# Reading a minibinder's interface with a STAS domain

A phenylalanine on one of the target's helices lies where a helix and a strand of the binder meet, and both rest against it. The target is a STAS domain-containing protein from an unclassified Nonomuraea, and the binder is a 70-residue minibinder. Every structure and binding effect here comes from computation, not measurement.

Target: MQLSVRLVPVGDTTLVIALAGELDPTTGPVLAAFLDPLPHSRVKYVVVAAGDLWFCDLNGLHQLAATHQAMQAKGGHLAVAEARPPLCRLIELMTEHARTAIPVFATMPDALADTDVEIYEATTPIRPVPRHLPRLRGARFPRTARKSHDR

Starting binder: MSYELKIRSERYDLDSDNPEYRVKEETKRAKDVKELRKVLQKVMDKIDEMFDAQKKSIQSLDVKARPVDN

Predicted starting complex, target first:
């Protein structure tokens, strides 16, 4: 079993956390090490990209819910994007029984639109971006954030 | 339970006439959960720097963690 965690800062207070592999009792401590500092950090919005997360146990989900509550205390939230159907169902059950409603989005762009990421006009790079740079699946990341164009 | 950690950071500079691509890779072991948290805390200590640099670079940090039975 293993867990990959990819961290991508976006905007001023949004952190994307891409999870891949399995979240279980042996990998749970890995996730906790990345989540536990967040309540005392600048981060207000967390977007968990879960498209490659093949398994998530109840303790793993509770870690996400606890982080969500910590972000809500700052006026933000934690959302899950691209979750596979079993995880979506588990989140629905938690919402029904524990009164903790983690937002779920089908795509990364939808999840990021509900954060402090500012809309910007994407510019074409003058030079090709190397293909081996880390990228989140299905997401567009701003190169430069702008609130408006000068027009 | 011990852990094998593959830590990879990537940085592509945006704000340069000659943008550079930088990769830093390392493999570490943590003999238990306490050591695992210490290693990963150092990773998380860099978060503010990553936020501050995003206007000048594309950055990401990837940690692949594999539990090892010993």
């Amino acid at each position: 079993m293993q867990l990959s965690v990819r961290l991508v800062p976006v905007g001023d207070t949004t952190l994307v956390i891409a999870l891949a592999g399995e979240l279980d009792p042996t990998t749970g401590p890995v996730l906790a090490a990345f989540l536990d500092p967040l309540p005392h950090s600048r981060v207000k919005y967390v977007v968990v990209a879960a498209g490659d997360l093949w398994f998530c146990d109840l303790n793993g989900l509770h870690q996400l819910a606890a982080t969500h509550q910590a972000m809500q205390a700052k006026g933000g939230h934690l959302a899950v994007a691209e979750a596979r159907p079993p995880l979506c169902r588990l989140i629905e059950l938690m919402t029904e029984h524990a009164r903790t409603a983690i937002p779920v989005f089908a795509t990364m762009p939808d999840a990021l639109a509900d954060t402090d990421v500012e809309i910007y006009e994407a510019t074409t790079p003058i030079r090709p971006v190397p293909r081996h740079l880390p990228r989140l699946r299905g997401a567009r990341f701003p190169r430069t954030a702008r609130k408006s164009h000068d027009r | 339970m011990s852990y094998e950690l593959k830590i990879r950071s990537e940085r592509y500079d945006l704000d340069s006439d000659n943008p550079e691509y930088r990769v830093k890779e390392e493999t570490k072991r943590a003999k238990d959960v306490k050591e695992l948290r210490k290693v990963l805390q150092k990773v998380m200590d860099k978060i503010d720097e990553m936020f501050d640099a995003q206007k000048k670079s594309i950055q990401s940090l990837d940690v692949k963690a594999r539990p090892v039975d010993n």

That phenylalanine is the target's F34. The binder's helix runs from the target's P29 and V30, past F34, toward R42, while the binder's third strand pairs with the target's L3, V5 and L7. Each round changes the best design so far and is compared with it.

## The target's helix and neighboring strand

Round 1. The binder's M1, in a loop, packs against the target's T26. Does M to N at position 1 lose or gain affinity?

Prediction: Neither, so M1 stays. Asparagine only grazes T26, which suggests that this terminal contact contributes little.

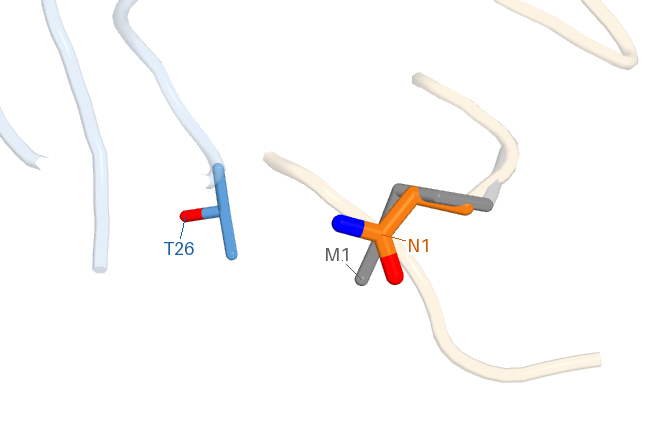
M to N at position 1 beside the target's T26, with the old side chain gray, the new one orange and target residues blue. Here and below, any dashes link polar atoms that lie close in one sampled model; the text counts only contacts that most of the models share.

Round 2. In the third strand, the binder's L61 packs on the target's L7 and shares a backbone hydrogen bond with it. Is L to F at position 61 worth making?

Prediction: Probably, yes. A gain in binding is expected, and F61 is carried forward. The backbone bond persists, and the binder's V43 now meets the target's F34, though the packing of position 61 on L7 and the salt bridge from the binder's D48 to the target's R42 drop out. A larger ring may settle the hydrophobic core better, but the contacts do not clearly explain the gain.

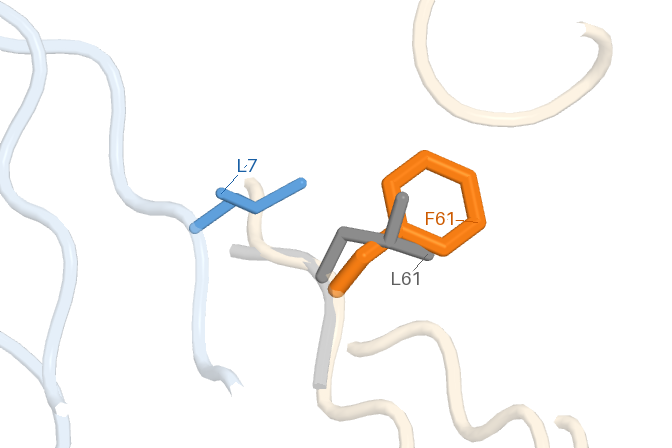
L to F at position 61, with the target's L7.

Round 3. The binder's helical L36 rests on the target's P29 and V30. Could L to I at position 36 weaken the interaction?

Prediction: Yes, it likely weakens it, and L36 is kept. Isoleucine touches the same residues, while the binder's P67 loses the target's T27. Branching close to the backbone may fit this helical site less well.

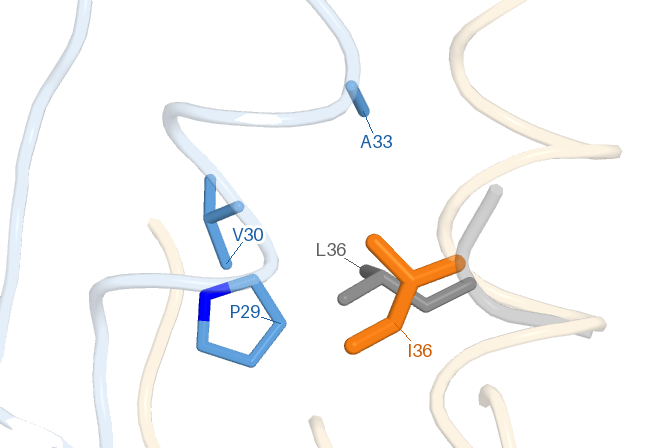
L to I at position 36, with the target's P29, V30 and A33.

Round 4. The binder's Q41, also in the helix, just brushes the target's P37. True or false: Q to H at position 41 costs some binding.

Prediction: False; binding is retained without improving, so Q41 stays. Histidine packs on the target's A33 and P37 and hydrogen-bonds to the A33 backbone. These additions may only repay the cost of shielding a polar group from water.

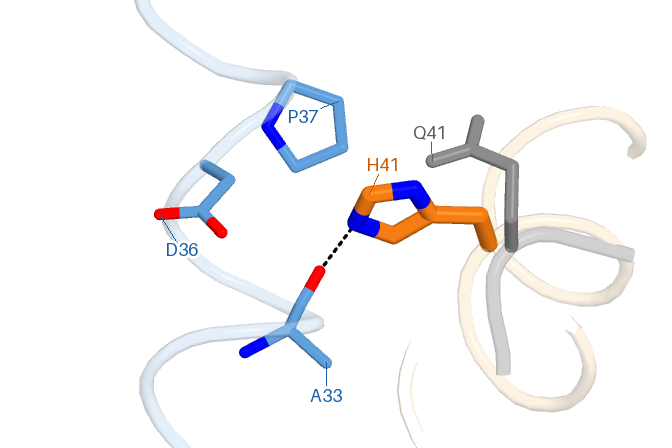
Q to H at position 41, with the target's A33, D36 and P37.

Round 5. In the first strand, the binder's Y3 hydrogen-bonds to the backbone of the target's T26 and leans on V30. With Y to S at position 3, does binding go down?

Prediction: Yes, it drops sharply, and Y3 is kept. Serine makes no lasting contact with the target. It has a hydroxyl too, but presumably lacks the reach and packing surface of tyrosine.

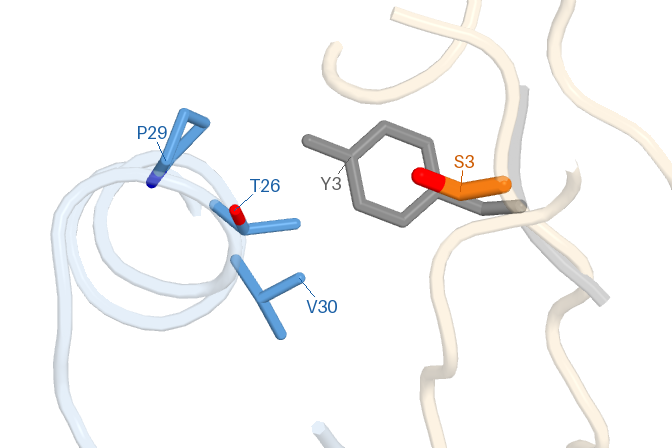
Y to S at position 3, with the target's T26, P29 and V30.

## Around the target's loops

Round 6. The binder's K6, in the first strand, has no steady contact. In the helix, I47 grazes the target's L7, P9 and L15, while Q54 packs on V10 and hydrogen-bonds to the G11 backbone. In the third strand, I58 touches the target's L133. Do K to V at position 6, I to V at position 47, Q to L at position 54 and I to R at position 58 make the association less stable?

Prediction: No, it becomes more stable, and all four are carried forward. V6 stays clear of the target, V47 packs on L7, L54 on P9 and G11, and R58 on I119. The binder's D48 regains its salt bridge to the target's R42. Better nonpolar packing around L7 and P9 is a plausible reason, but no single change can take the credit.

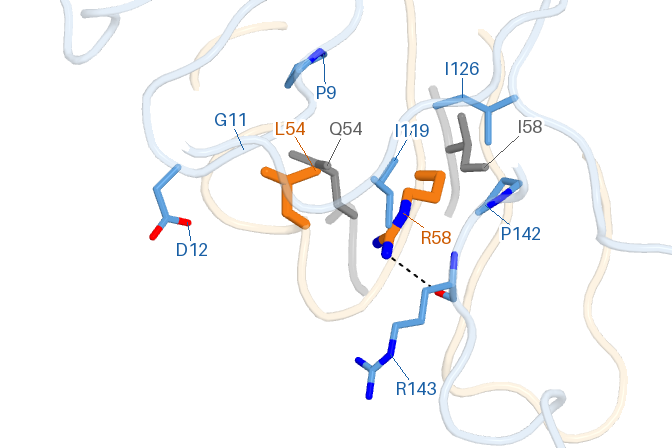
Q to L at position 54 and I to R at position 58, with target residues including P9, G11 and I119.

Round 7. The binder's helical D48 forms that salt bridge with the target's R42. Is affinity lost or gained with D to E at position 48?

Prediction: Neither, and D48 remains. Glutamate keeps the bridge and also packs on R42 as the binder shifts. A flexible arginine can probably accommodate either length of acid.

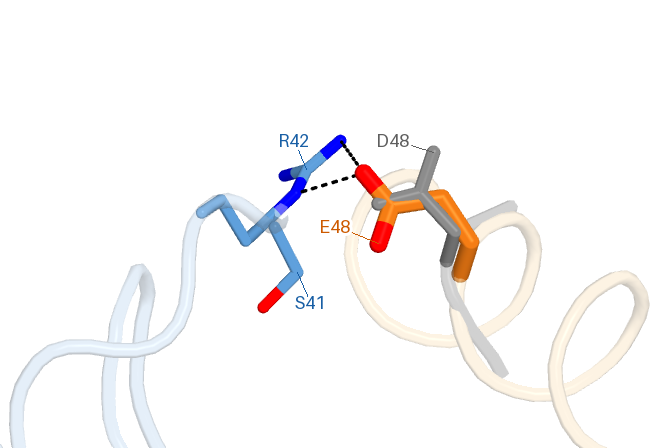
D to E at position 48, with the target's S41 and R42.

Round 8. The binder's loop residue L14 has no steady contact, D52 forms a salt bridge with the target's R42, L54 packs on P9 and G11, and R58 on I119. Is it worth combining L to A at position 14, D to N at position 52, L to M at position 54 and R to V at position 58?

Prediction: Probably not; binding is expected to fall, and the set is dropped. The binder shifts, and A14, M54 and V58 hold no steady contacts. N52 offers R42 only a hydrogen bond, and the D48 salt bridge disappears as well. Lost charge pairing and lost packing could both contribute.

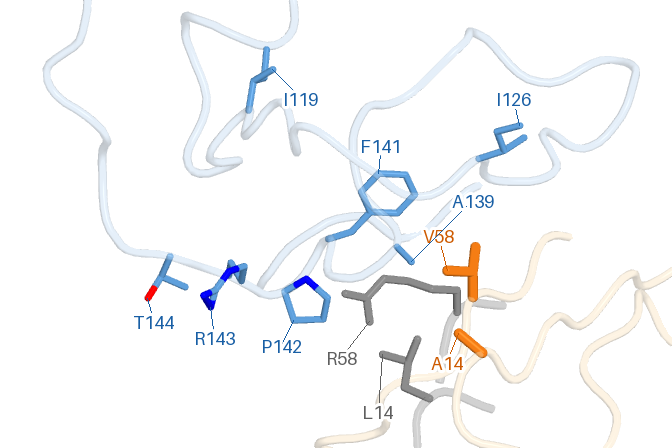
R to V at position 58 and L to A at position 14, with target residues including I119, I126 and F141.

## Margins of the interface

Round 9. The binder's Q41 still only skims the target's P37. Could Q to H at position 41 weaken binding in the present design?

Prediction: Unlikely; it should stay similar, and Q41 is kept. Histidine again bonds to the target's A33 backbone and packs on A33 and P37, while the binder's R37 loses its packing on A33. Extra contacts here seem to bring no net benefit.

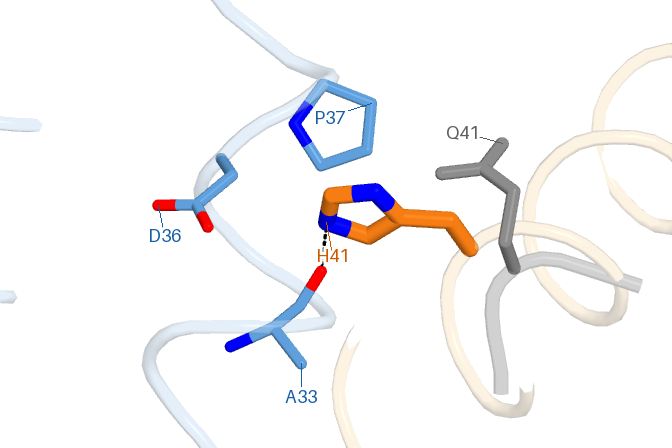
Q to H at position 41 in the updated binder, with the target's A33, D36 and P37.

Round 10. The binder's R66, in the third strand, lightly touches the target's M1. True or false: R to F at position 66 sacrifices some binding.

Prediction: False; binding holds level, and R66 stays. Phenylalanine packs on the target's Q2, a polar residue near the chain's end that probably offers a ring little shelter.

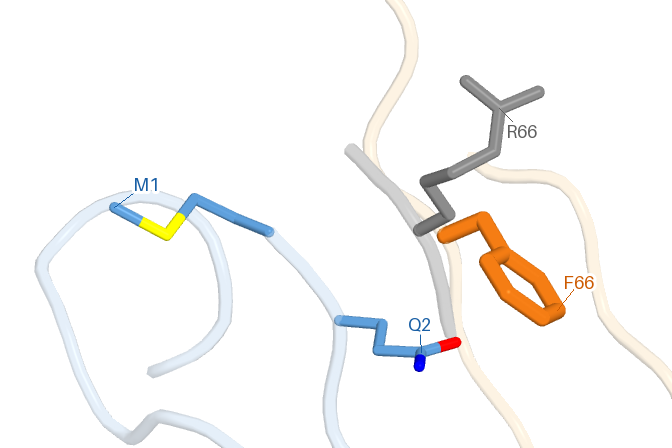
R to F at position 66, with the target's M1 and Q2.

Round 11. The binder's Y12, in the first strand, makes no consistent contact in the best design so far. Does binding go down after Y to L at position 12?

Prediction: No, it holds steady, and Y12 is retained. Leucine merely grazes the target's V129, so this position appears peripheral.

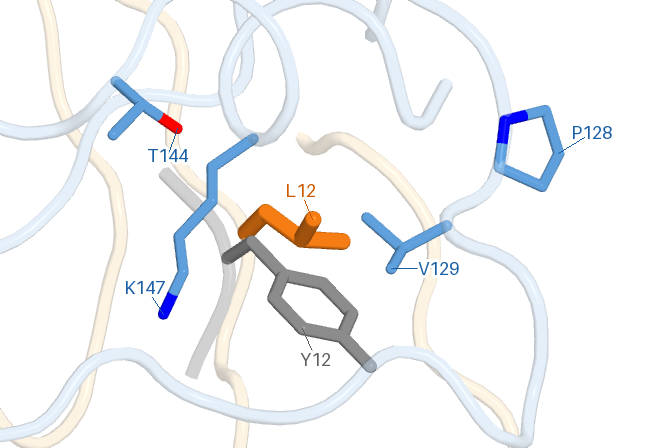
Y to L at position 12, with the target's P128, V129, T144 and K147.

## The binder's strands and helix face

Round 12. The binder's Y3 engages the target's T26 and V30, R58 packs on I119, Q59 brushes V8 and P9, and R66 brushes M1. Do Y to H at position 3, R to K at position 58, Q to R at position 59 and R to Q at position 66 destabilize the association?

Prediction: Yes, it becomes much less stable, and none is kept. The binder shifts, and H3 keeps the T26 bond but loses V30. K58 moves to the target's P125, R59 still only brushes V8 and P9, and Q66 bonds to Q2. The smaller ring at position 3 may be partly responsible, though it is not tested alone.

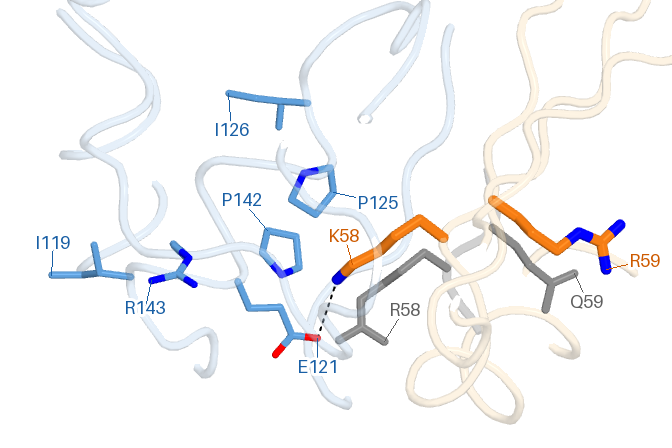
R to K at position 58 and Q to R at position 59, with target residues including I119, E121 and P125.

Round 13. The binder's helical F51 nestles among the target's P9, G11 through L15, R42 and V43. D62 skims the target's S4, V5 and R6, A65 pairs with the L3 backbone and touches V30, and Y3 holds T26 and V30. Is affinity lost or gained with Y to W at position 3, F to K at position 51, D to T at position 62 and A to L at position 65?

Prediction: Much is lost, and the set is discarded. In the shifted complex, K51 only packs on P9 and bonds to the T14 backbone. W3 just grazes T26, T62 bonds to R6, and L65 keeps V30 but loses the L3 pairing. Putting a charge in the ring's pocket is a likely cause, and the disrupted strand pairing may add to it.

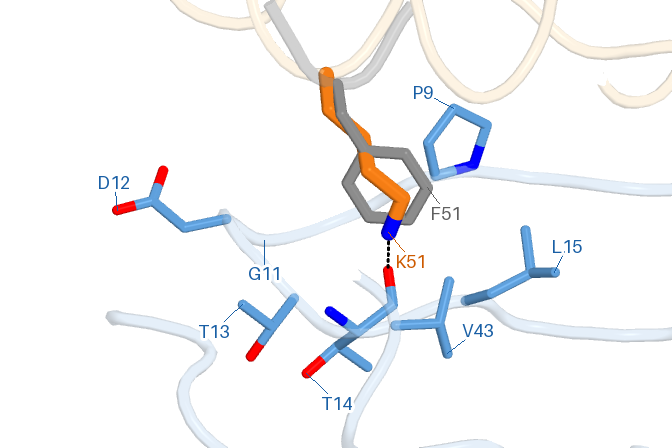
F to K at position 51, with the target's P9, G11 through L15, and V43.

Round 14. The binder's helical L40 packs on the target's V30, A33 and F34. S60 touches V8, K64 skims Q2, L3 and S4, and Y3 meets T26 and V30. Are Y to Q at position 3, L to Y at position 40, S to Y at position 60 and K to S at position 64 worthwhile together?

Prediction: Probably not; binding is expected to fall steeply, so they are dropped. No reliable bound arrangement emerges, leaving no contacts to interpret. Crowding at position 40 and losing the ring at position 3 are possible causes.

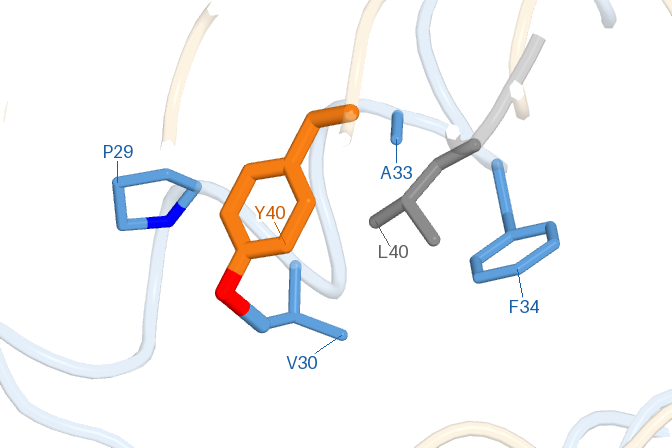
L to Y at position 40, with the target's P29, V30, A33 and F34.

Round 15. The binder's Y3 still bonds to the target's T26 and packs on V30. Could Y to W at position 3 weaken the interaction on its own?

Prediction: Unlikely; it should stay similar, and Y3 remains. Tryptophan keeps the T26 bond and packs on the target's P29 instead. A large ring with a hydrogen-bond donor seems sufficient, so this change alone does not account for round 13.

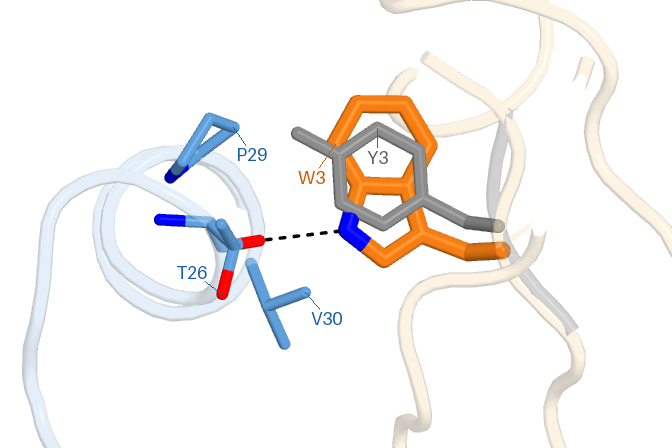
Y to W at position 3, with the target's T26, P29 and V30.

Round 16. The binder's Q59, in the third strand, lightly contacts the target's V8 and P9. True or false: Q to W at position 59 costs binding.

Prediction: False; binding is about the same, and Q59 stays. The binder shifts, and tryptophan only skims the target's L7 and P9, apparently finding no pocket to fill.

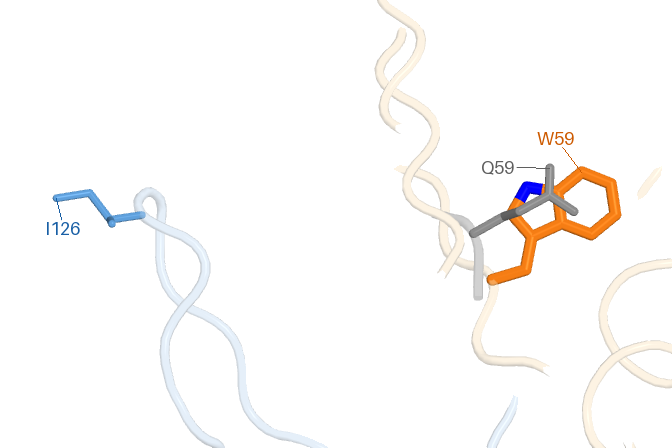
Q to W at position 59, with the target's I126.

## What this target wants from a binder

The best design overall comes from round 6, combining F61 with V6, V47, L54 and R58. It is predicted to bind better than the start, with a confidently modelled interface.

Final binder: MSYELVIRSERYDLDSDNPEYRVKEETKRAKDVKELRKVLQKVMDKVDEMFDALKKSRQSFDVKARPVDN

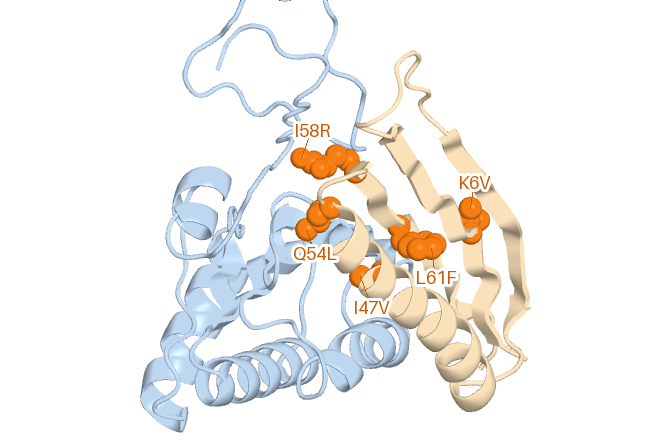
The final complex, with the target pale blue, the binder pale orange and side chains that differ from the start as orange spheres.

The predictions favor a nonpolar helix face, with the binder's L36, L40, V43 and M44 covering the target's helix from P29 to F34. Leucine is preferred over isoleucine at position 36. Alongside, the binder's F61, V63 and A65 pair with the backbone of the target's L7, V5 and L3, and phenylalanine is preferred over leucine at position 61.

At one end, the predictions favor a large aromatic hydrogen-bond donor, Y or W, at binder position 3. At the other, they favor keeping the binder's V47, F51 and L54 against the target's strand and loop from L7 to L15, with acids at positions 48 and 52 facing the target's R42. Apart from D to E at position 48, this second group is changed only in combinations, so individual roles are less certain.

The predictions argue against a small residue at position 3 and, more tentatively, against a charge at 51, extra bulk at 40 or 65, and removing the acid at 52. The changes tried singly at binder positions 1, 12, 41, 59 and 66 leave predicted binding about the same, even where they add contacts.